User: The target is the tRNA threonylcarbamoyladenosine biosynthesis protein TsaE from Chlamydia.

Target sequence: MGRYRRVTHSCEETIDLATRVGRDLTLGMVVLLSGDYGSGKTEFVRGIVQGFLGEAAVDQVASPSFALLHVYEAGGRRVCHYDLYRLETMDIKNGADLFQDAEEEDLICVEWPEAVNLLPQFRKSVCVQMRSLTDAQREVSIGVTDSCDLSFFMEND

Starting minibinder sequence: PSDEVRVSTIYLLPQPDGSFRVLLVDRDGNERFATPEKAEKGVSQVEALRIMASVGRAIKEQARAER

Co-folded model of the target and the binder:
Amino acid sequence: MGRYRRVTHSCEETIDLATRVGRDLTLGMVVLLSGDYGSGKTEFVRGIVQGFLGEAAVDQVASPSFALLHVYEAGGRRVCHYDLYRLETMDIKNGADLFQDAEEEDLICVEWPEAVNLLPQFRKSVCVQMRSLTDAQREVSIGVTDSCDLSFFMEND
Amino acid sequence: PSDEVRVSTIYLLPQPDGSFRVLLVDRDGNERFATPEKAEKGVSQVEALRIMASVGRAIKEQARAER
Repeated sequence: MGRYRRVTHSCEETIDLATRVGRDLTLGMVVLLSGDYGSGKTEFVRGIVQGFLGEAAVDQVASPSFALLHVYEAGGRRVCHYDLYRLETMDIKNGADLFQDAEEEDLICVEWPEAVNLLPQFRKSVCVQMRSLTDAQREVSIGVTDSCDLSFFMEND
Repeated sequence: PSDEVRVSTIYLLPQPDGSFRVLLVDRDGNERFATPEKAEKGVSQVEALRIMASVGRAIKEQARAER
């Protein structure tokens, strides 16, 4: 299982790291993002979307916290960006229902995966854990399942 | 050339009676409820989540069926 850890020192640095990750992602992968409020999860999604869909996408990404799902589309590719935070208070019985019709044609990003019970076991997942160290510094820990082959982990950059 | 990013947004709206409605804002900014229009009541949680999952499929189909 590949693991990667880095401290970033600004929002831009977090987005740059996430952009490198996003360039390596493929359809059918699920990115699960955990961490407290203000830890940079949405900034990380911005980078993923930039790397996966292209630079024009970065300013369109917003937290879907008032919405459950944003769907970003460019160049025949799609990213489904969920924020499950608000579901924690809605007594969701079976979170897997959200993903029963998921297709391998999408990249899925999920903020707050821990807010919902009974999420499915994703075969190809990238788990991102974010933690605020200071006002500007974030600790980013990235783990992948064995079926994910990200060249990002194979290089020492 | 299609360098432009298009965004669709899906809201899960809890109602006062404990039911849910699902609102779609499509990539052109048009709003519609994805839940039944009859009565002002929502649907059950299970049905709302099922609608949420199927709306992602519907957005894909709409994008491919451009006029």

Advisor: All structures and outcomes here are computed predictions, not measurements, and real binding may differ.

User: What happens with E to W at position 4 and L to R at position 49? The binder's loop residue E4 only grazes target E73 and A74, while L49, on its helix, rests against target I92, D97 and L98.

Advisor: The pair is predicted to be damaging, so the starting design remains the running best. No reliable pose emerges. Putting a charge beside target I92 and L98 may be costly, though the bulky W4 could also contribute.

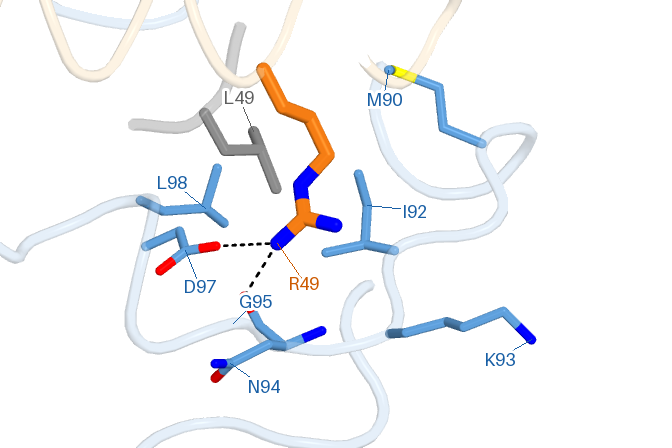
L to R at position 49 near target I92, D97 and L98, with the old side chain gray, the new one orange and target residues blue. In every panel, a dashed line is a polar contact in that particular model; the text goes by what most predictions agree on, which may be fewer bonds.

User: How about M to F at position 52 and K to Y at position 60, both on the helix? M52 touches target L68, and K60 sits near the like-charged target R78 while forming a salt bridge with E105.

Advisor: The prediction is essentially unchanged, and neither is kept. F52 reaches target L68, L69, Y82 and L98, while Y60 lies against R78 and E103 and hydrogen-bonds to E105. The added packing may be offset by losing the salt bridge and binder A53's contact with target L98.

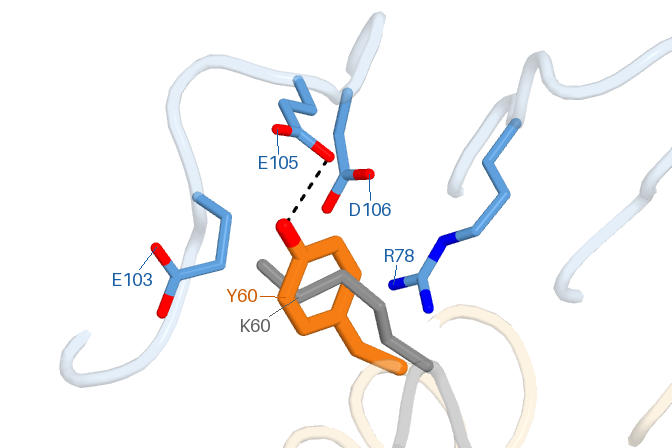
K to Y at position 60, with target R78, E103, E105 and D106.

User: And Y to L at position 11 with K to R at position 60? Y11, on the binder's first strand, lies against target F66 and A67, and K60 pairs with target E105.

Advisor: These are predicted to be tolerated, without displacing the running best. L11 keeps only target A67. R60 pairs with target D106, and binder R64 takes over E105, so new charge pairs may compensate for the lost packing.

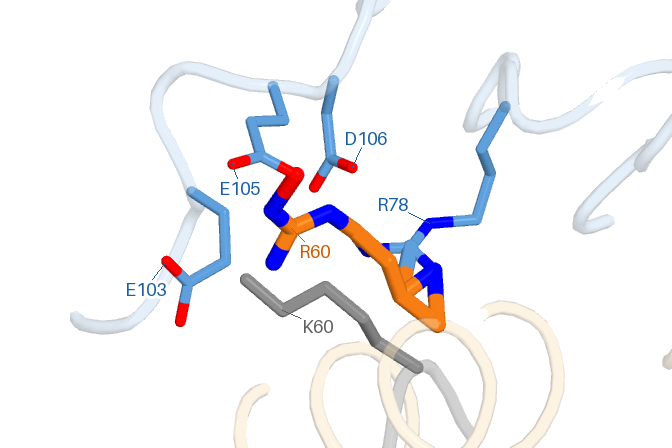
K to R at position 60, with target R78, E103, E105 and D106.

User: What about T to I at position 9 and I to E at position 59? Strand residue T9 hydrogen-bonds to target H70, and helix residue I59 brushes target V71 and E73.

Advisor: This design comes out behind in the prediction and has no dependable pose. Isoleucine cannot make threonine's side-chain hydrogen bond, and E59 would bring negative charge toward target E73. Either could be responsible.

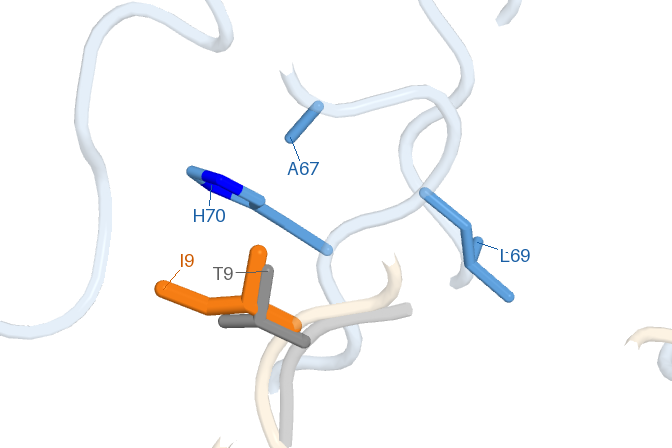
T to I at position 9, with target A67, L69 and H70.

User: Consider Y to F at position 11 and Q to A at position 45. Y11 contacts target F66 and A67, while Q45, on the helix, touches target I92 and hydrogen-bonds to the backbone of M90 and D91.

Advisor: The design is predicted to bind better and becomes the running best. F11 keeps the ring's contacts, A45 only skims target M90 and I92, and binder K60 switches from target E105 to D106. The tyrosine hydroxyl and glutamine hydrogen bonds appear dispensable, but the contacts do not explain the gain or show which replacement supplies it.

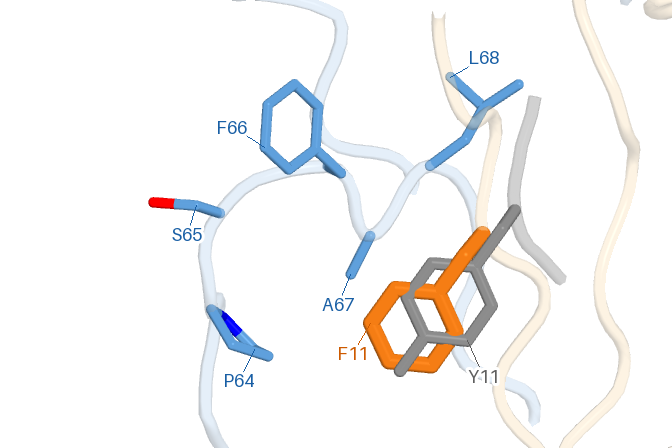
Y to F at position 11, with target F66, A67 and L68.

User: What does G to L at position 56 do? This helix glycine has no consistent contact with the target.

Advisor: It is predicted to be strongly advantageous, giving a new running best. L56 packs against target L69, and binder I59 now settles against target V71. Leucine probably fills empty space over this hydrophobic strand surface, and it also generally supports a helix better than glycine.

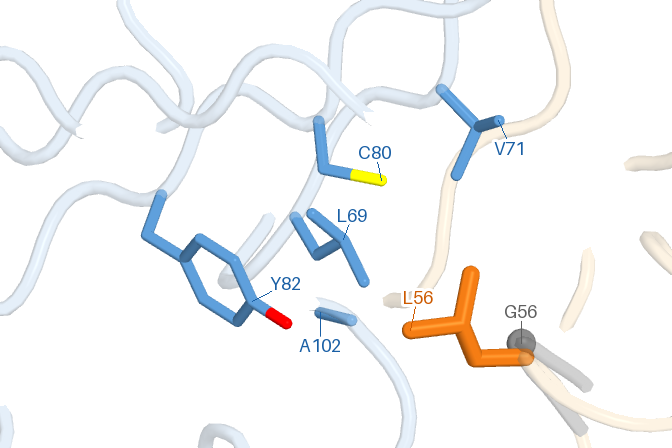
G to L at position 56, with target L69, V71, C80 and Y82.

User: And A to S at position 63? A63, late in the helix, hardly reaches target E73 and R78.

Advisor: It is predicted to be tolerated, with no real gain, and is not kept. S63 hydrogen-bonds to target E73, which also pairs with binder R27. Polar contacts at the rim may add little because water competes for them.

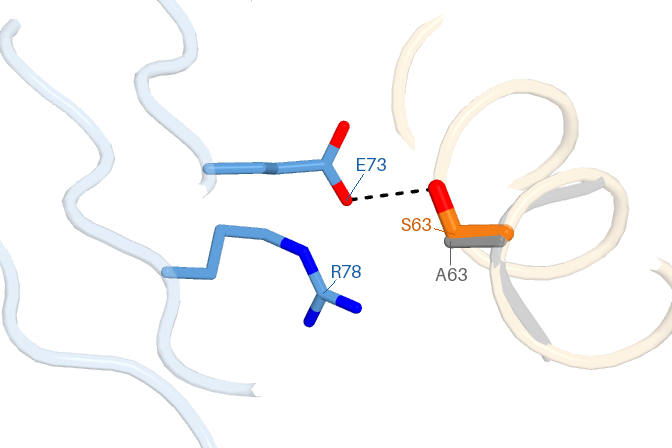
A to S at position 63, with target E73 and R78.

User: How do V to I at position 5 and P to M at position 14 fare? Loop residue V5 nestles against target A56, A57 and Q60, and P14, on the first strand, currently touches target F66.

Advisor: They come out far behind in the prediction, with no trustworthy pose. The larger I5 may crowd the target helix, or losing proline may loosen the binder's backbone. The pairing leaves this unresolved.

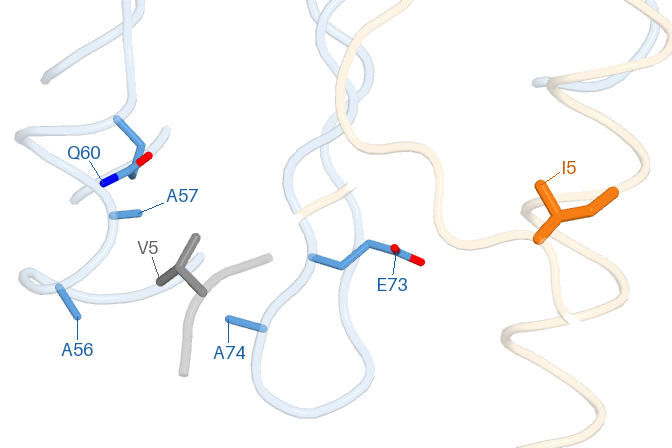
V to I at position 5, with the variant overlaid on the earlier pose near target A56, A57 and Q60.

User: What about F to Y at position 33? F33, on the third strand, makes no lasting target contact.

Advisor: The prediction stays about level, and the running best stands. Y33 makes no lasting contact either, so its hydroxyl presumably has nothing on the target to engage.

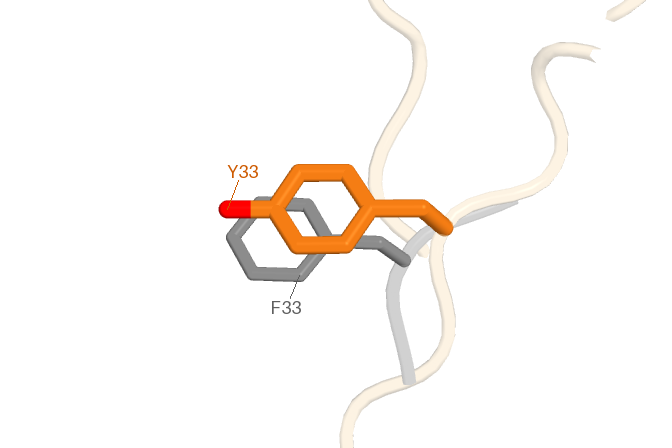
F to Y at position 33, with no target residue near enough to draw.

User: Take L to Y at position 56 with K to R at position 60. L56 packs against target L69, while K60 touches target R78, hydrogen-bonds to the D101 backbone and pairs with D106.

Advisor: This design is predicted to bind worse. Y56 covers target L69, V71 and C80 and hydrogen-bonds to D106, while R60 pairs with E103 instead. Since R60 appears earlier in a tolerated pair, tyrosine is the likelier cause, perhaps too bulky or polar here, but that is unproven.

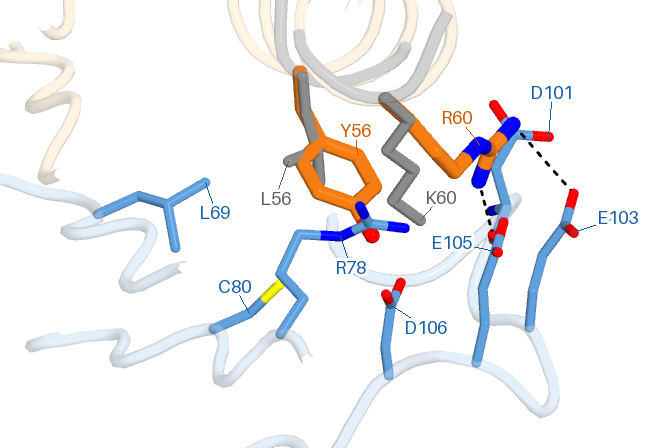
L to Y at position 56 and K to R at position 60, with target L69, R78, C80, E103 and D106.

User: And T to Q at position 9 with L to W at position 49? T9 hydrogen-bonds to target H70, and L49 rests on target I92 and L98.

Advisor: The prediction puts this pair behind the running best. Q9 preserves the hydrogen bond, and W49 spreads across target L87, I92, G95, D97 and L98, but binder M52 loses target L98. Tryptophan may disturb neighboring packing, or glutamine may suit the strand less well than threonine.

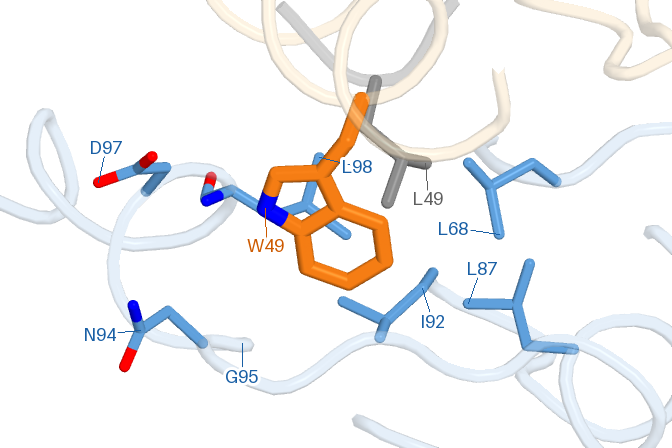
L to W at position 49, with target L87, I92, G95, D97 and L98.

User: What of V to L at position 5 and L to S at position 49? V5 contacts target A56, A57 and Q60, and L49 contacts target I92 and L98.

Advisor: Together they are predicted to be severely damaging, leaving no credible pose. Serine would remove hydrophobic cover, and leucine may be too large at position 5. Every design altering either position falls behind, although always with another replacement present.

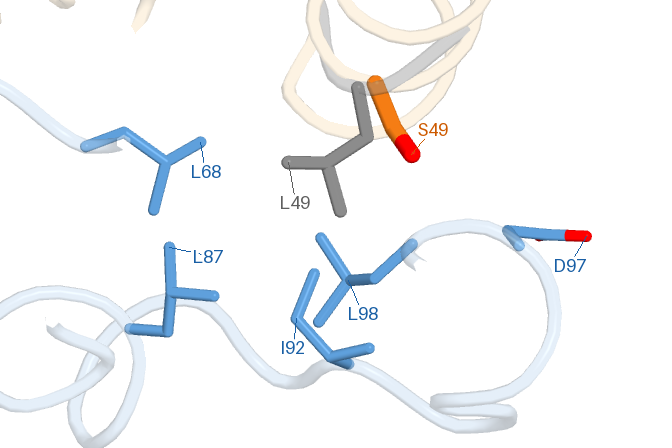
L to S at position 49, with the variant overlaid on the earlier pose near target I92 and L98.

User: How about R to N at position 6 and V to I at position 7? On the first strand, R6 forms a backbone hydrogen bond with target E73, and V7 packs against target Q60 and Y72.

Advisor: The design is predicted to bind much worse. N6 has no steady contact, I7 merely grazes target V71, and binder V5, I59 and K60 lose contacts too. This end of the strand seems to pull away, perhaps because isoleucine crowds its site or asparagine favors strands less.

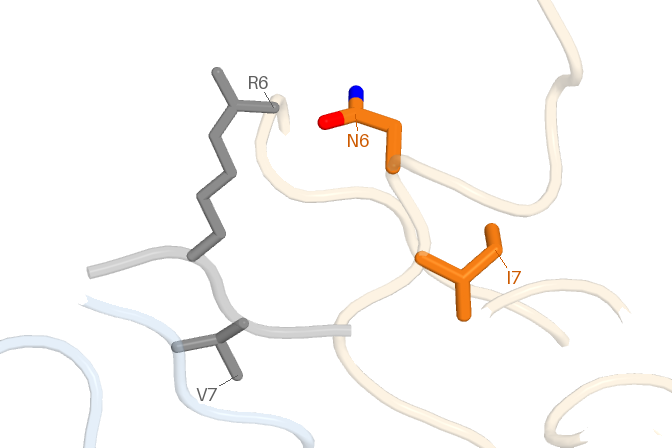
R to N at position 6 and V to I at position 7, with the old binder overlaid on the new pose and no target residue near enough to draw.

User: And I to F at position 10 with F to V at position 11? I10 hydrogen-bonds through its backbone to target L68 and L69 and packs against L69. F11 lies on target F66 and A67.

Advisor: They come out behind in the prediction. F10 retains its contacts, but V11 loses target F66, and binder M52 and I59 lose target L98 and V71. L11 also loses F66 in a tolerated pair, so the bulkier F10 may matter more, possibly by nudging the helix.

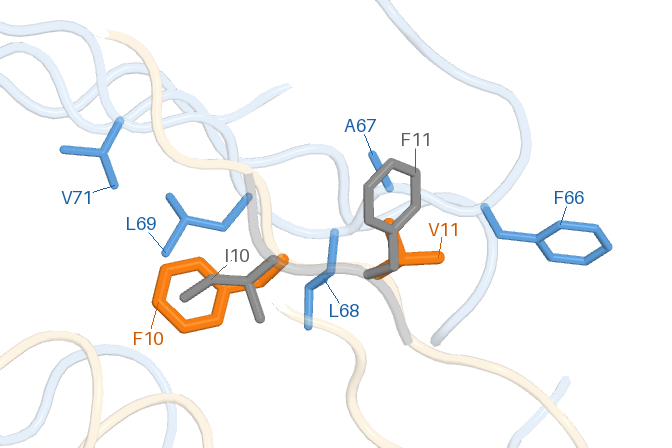
I to F at position 10 and F to V at position 11, with target F66, A67, L68 and L69.

User: What about K to Q at position 60 alone? K60 lies beside target R78, bonds to the D101 backbone and forms a salt bridge with D106.

Advisor: It is predicted to be damaging. Q60 touches target R78 and E103 and hydrogen-bonds to D106, but the salt bridge and backbone bond disappear. Positive charge probably helps among these acidic residues, though the earlier tolerated pair containing Y60 suggests it is not always required.

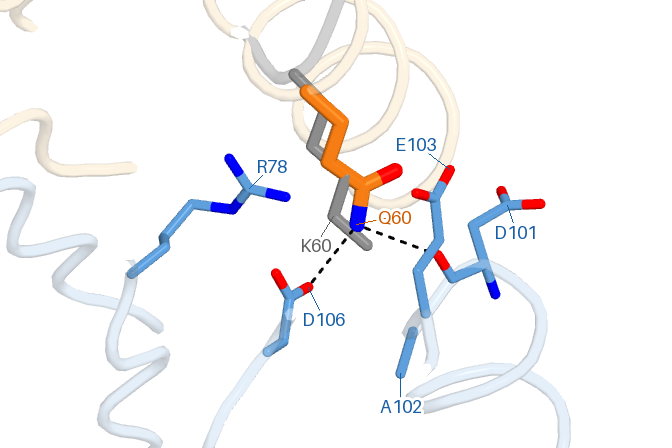
K to Q at position 60, with target R78, D101, E103 and D106.

User: Consider S to N at position 8 and M to V at position 52. Strand residue S8 forms a backbone hydrogen bond with target V71, and M52 now packs against target L68, Y82 and L98.

Advisor: This design comes out ahead in the prediction and becomes the running best. N8 keeps the backbone bond, and V52 retains target L68 and L98. Binder P14, A45 and R50 gain target M90, I92 and D97 respectively, while L49 loses I92. The compact valine may let the helix settle differently, but N8 could share the credit.

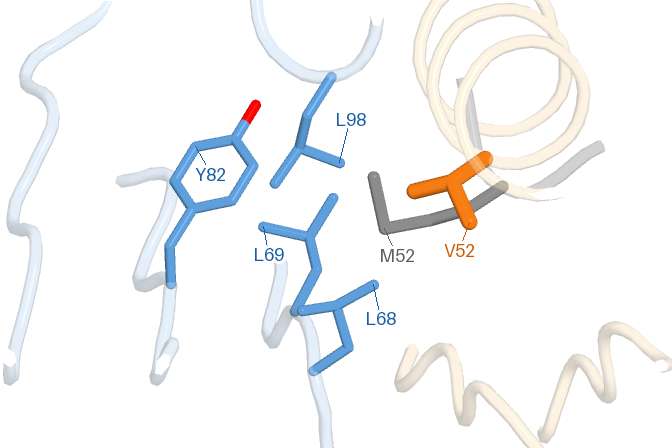
M to V at position 52, with target L68, L69, Y82 and L98.

User: And V to L at position 52 with A to E at position 63? V52 touches target L68 and L98, while A63 only brushes target E73 and R78.

Advisor: The pair is predicted to bind worse and is dropped. L52 keeps only target L68, and binder L56 loses target V71 and C80. E63 pairs with target R78 but sits near the like-charged E73. Shifted helix packing or repulsion could explain the result.

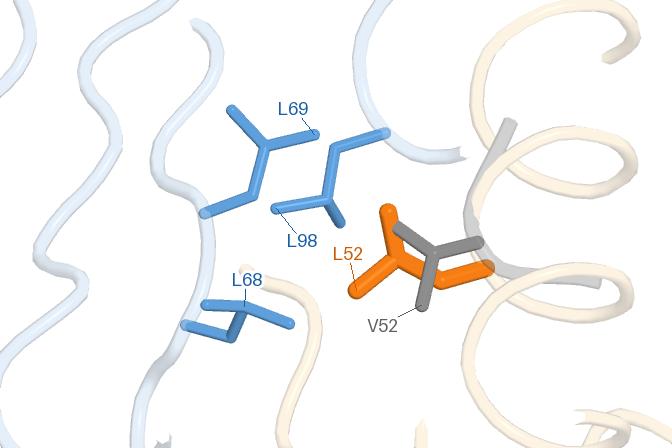
V to L at position 52, with target L68, L69 and L98.

User: Which design is best overall, and what does this target want?

Advisor: The best carries N8, F11, A45, V52 and L56, and is predicted to bind far better than the start, with a confidently modelled interface.

Final sequence: PSDEVRVNTIFLLPQPDGSFRVLLVDRDGNERFATPEKAEKGVSAVEALRIVASVLRAIKEQARAER

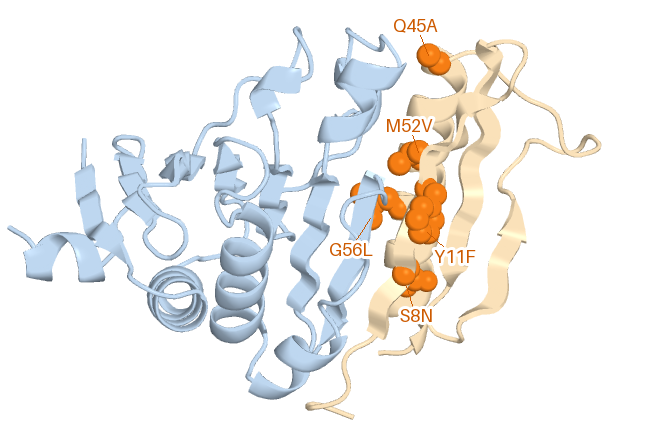
The final complex, with the target pale blue, the binder pale orange and side chains differing from the start as orange spheres.

The predictions favor a binder strand whose positions 6, 8 and 10 pair through the backbone with target E73, V71, L69 and L68. Along it, they favor valines at 5 and 7, T9 bonding to target H70, I10 against L69, and an aromatic residue at 11 over F66. Binder L12, P14 and F20 cover target M90.

On the helix, they favor modest hydrophobic side chains: A45 against target I92, L49 and V52 against L98, and, most clearly, L56 over L69, V71 and C80. Binder R50, R57 and K60 supply positive charge for target D97, D101 and D106.

The predictions argue against glycine at 56 and glutamine at 60. Less certainly, because the replacements come in pairs, they disfavor extra bulk at 5, 7, 10 and 56, charged, small polar or oversized residues at 49, and acidic residues near target E73.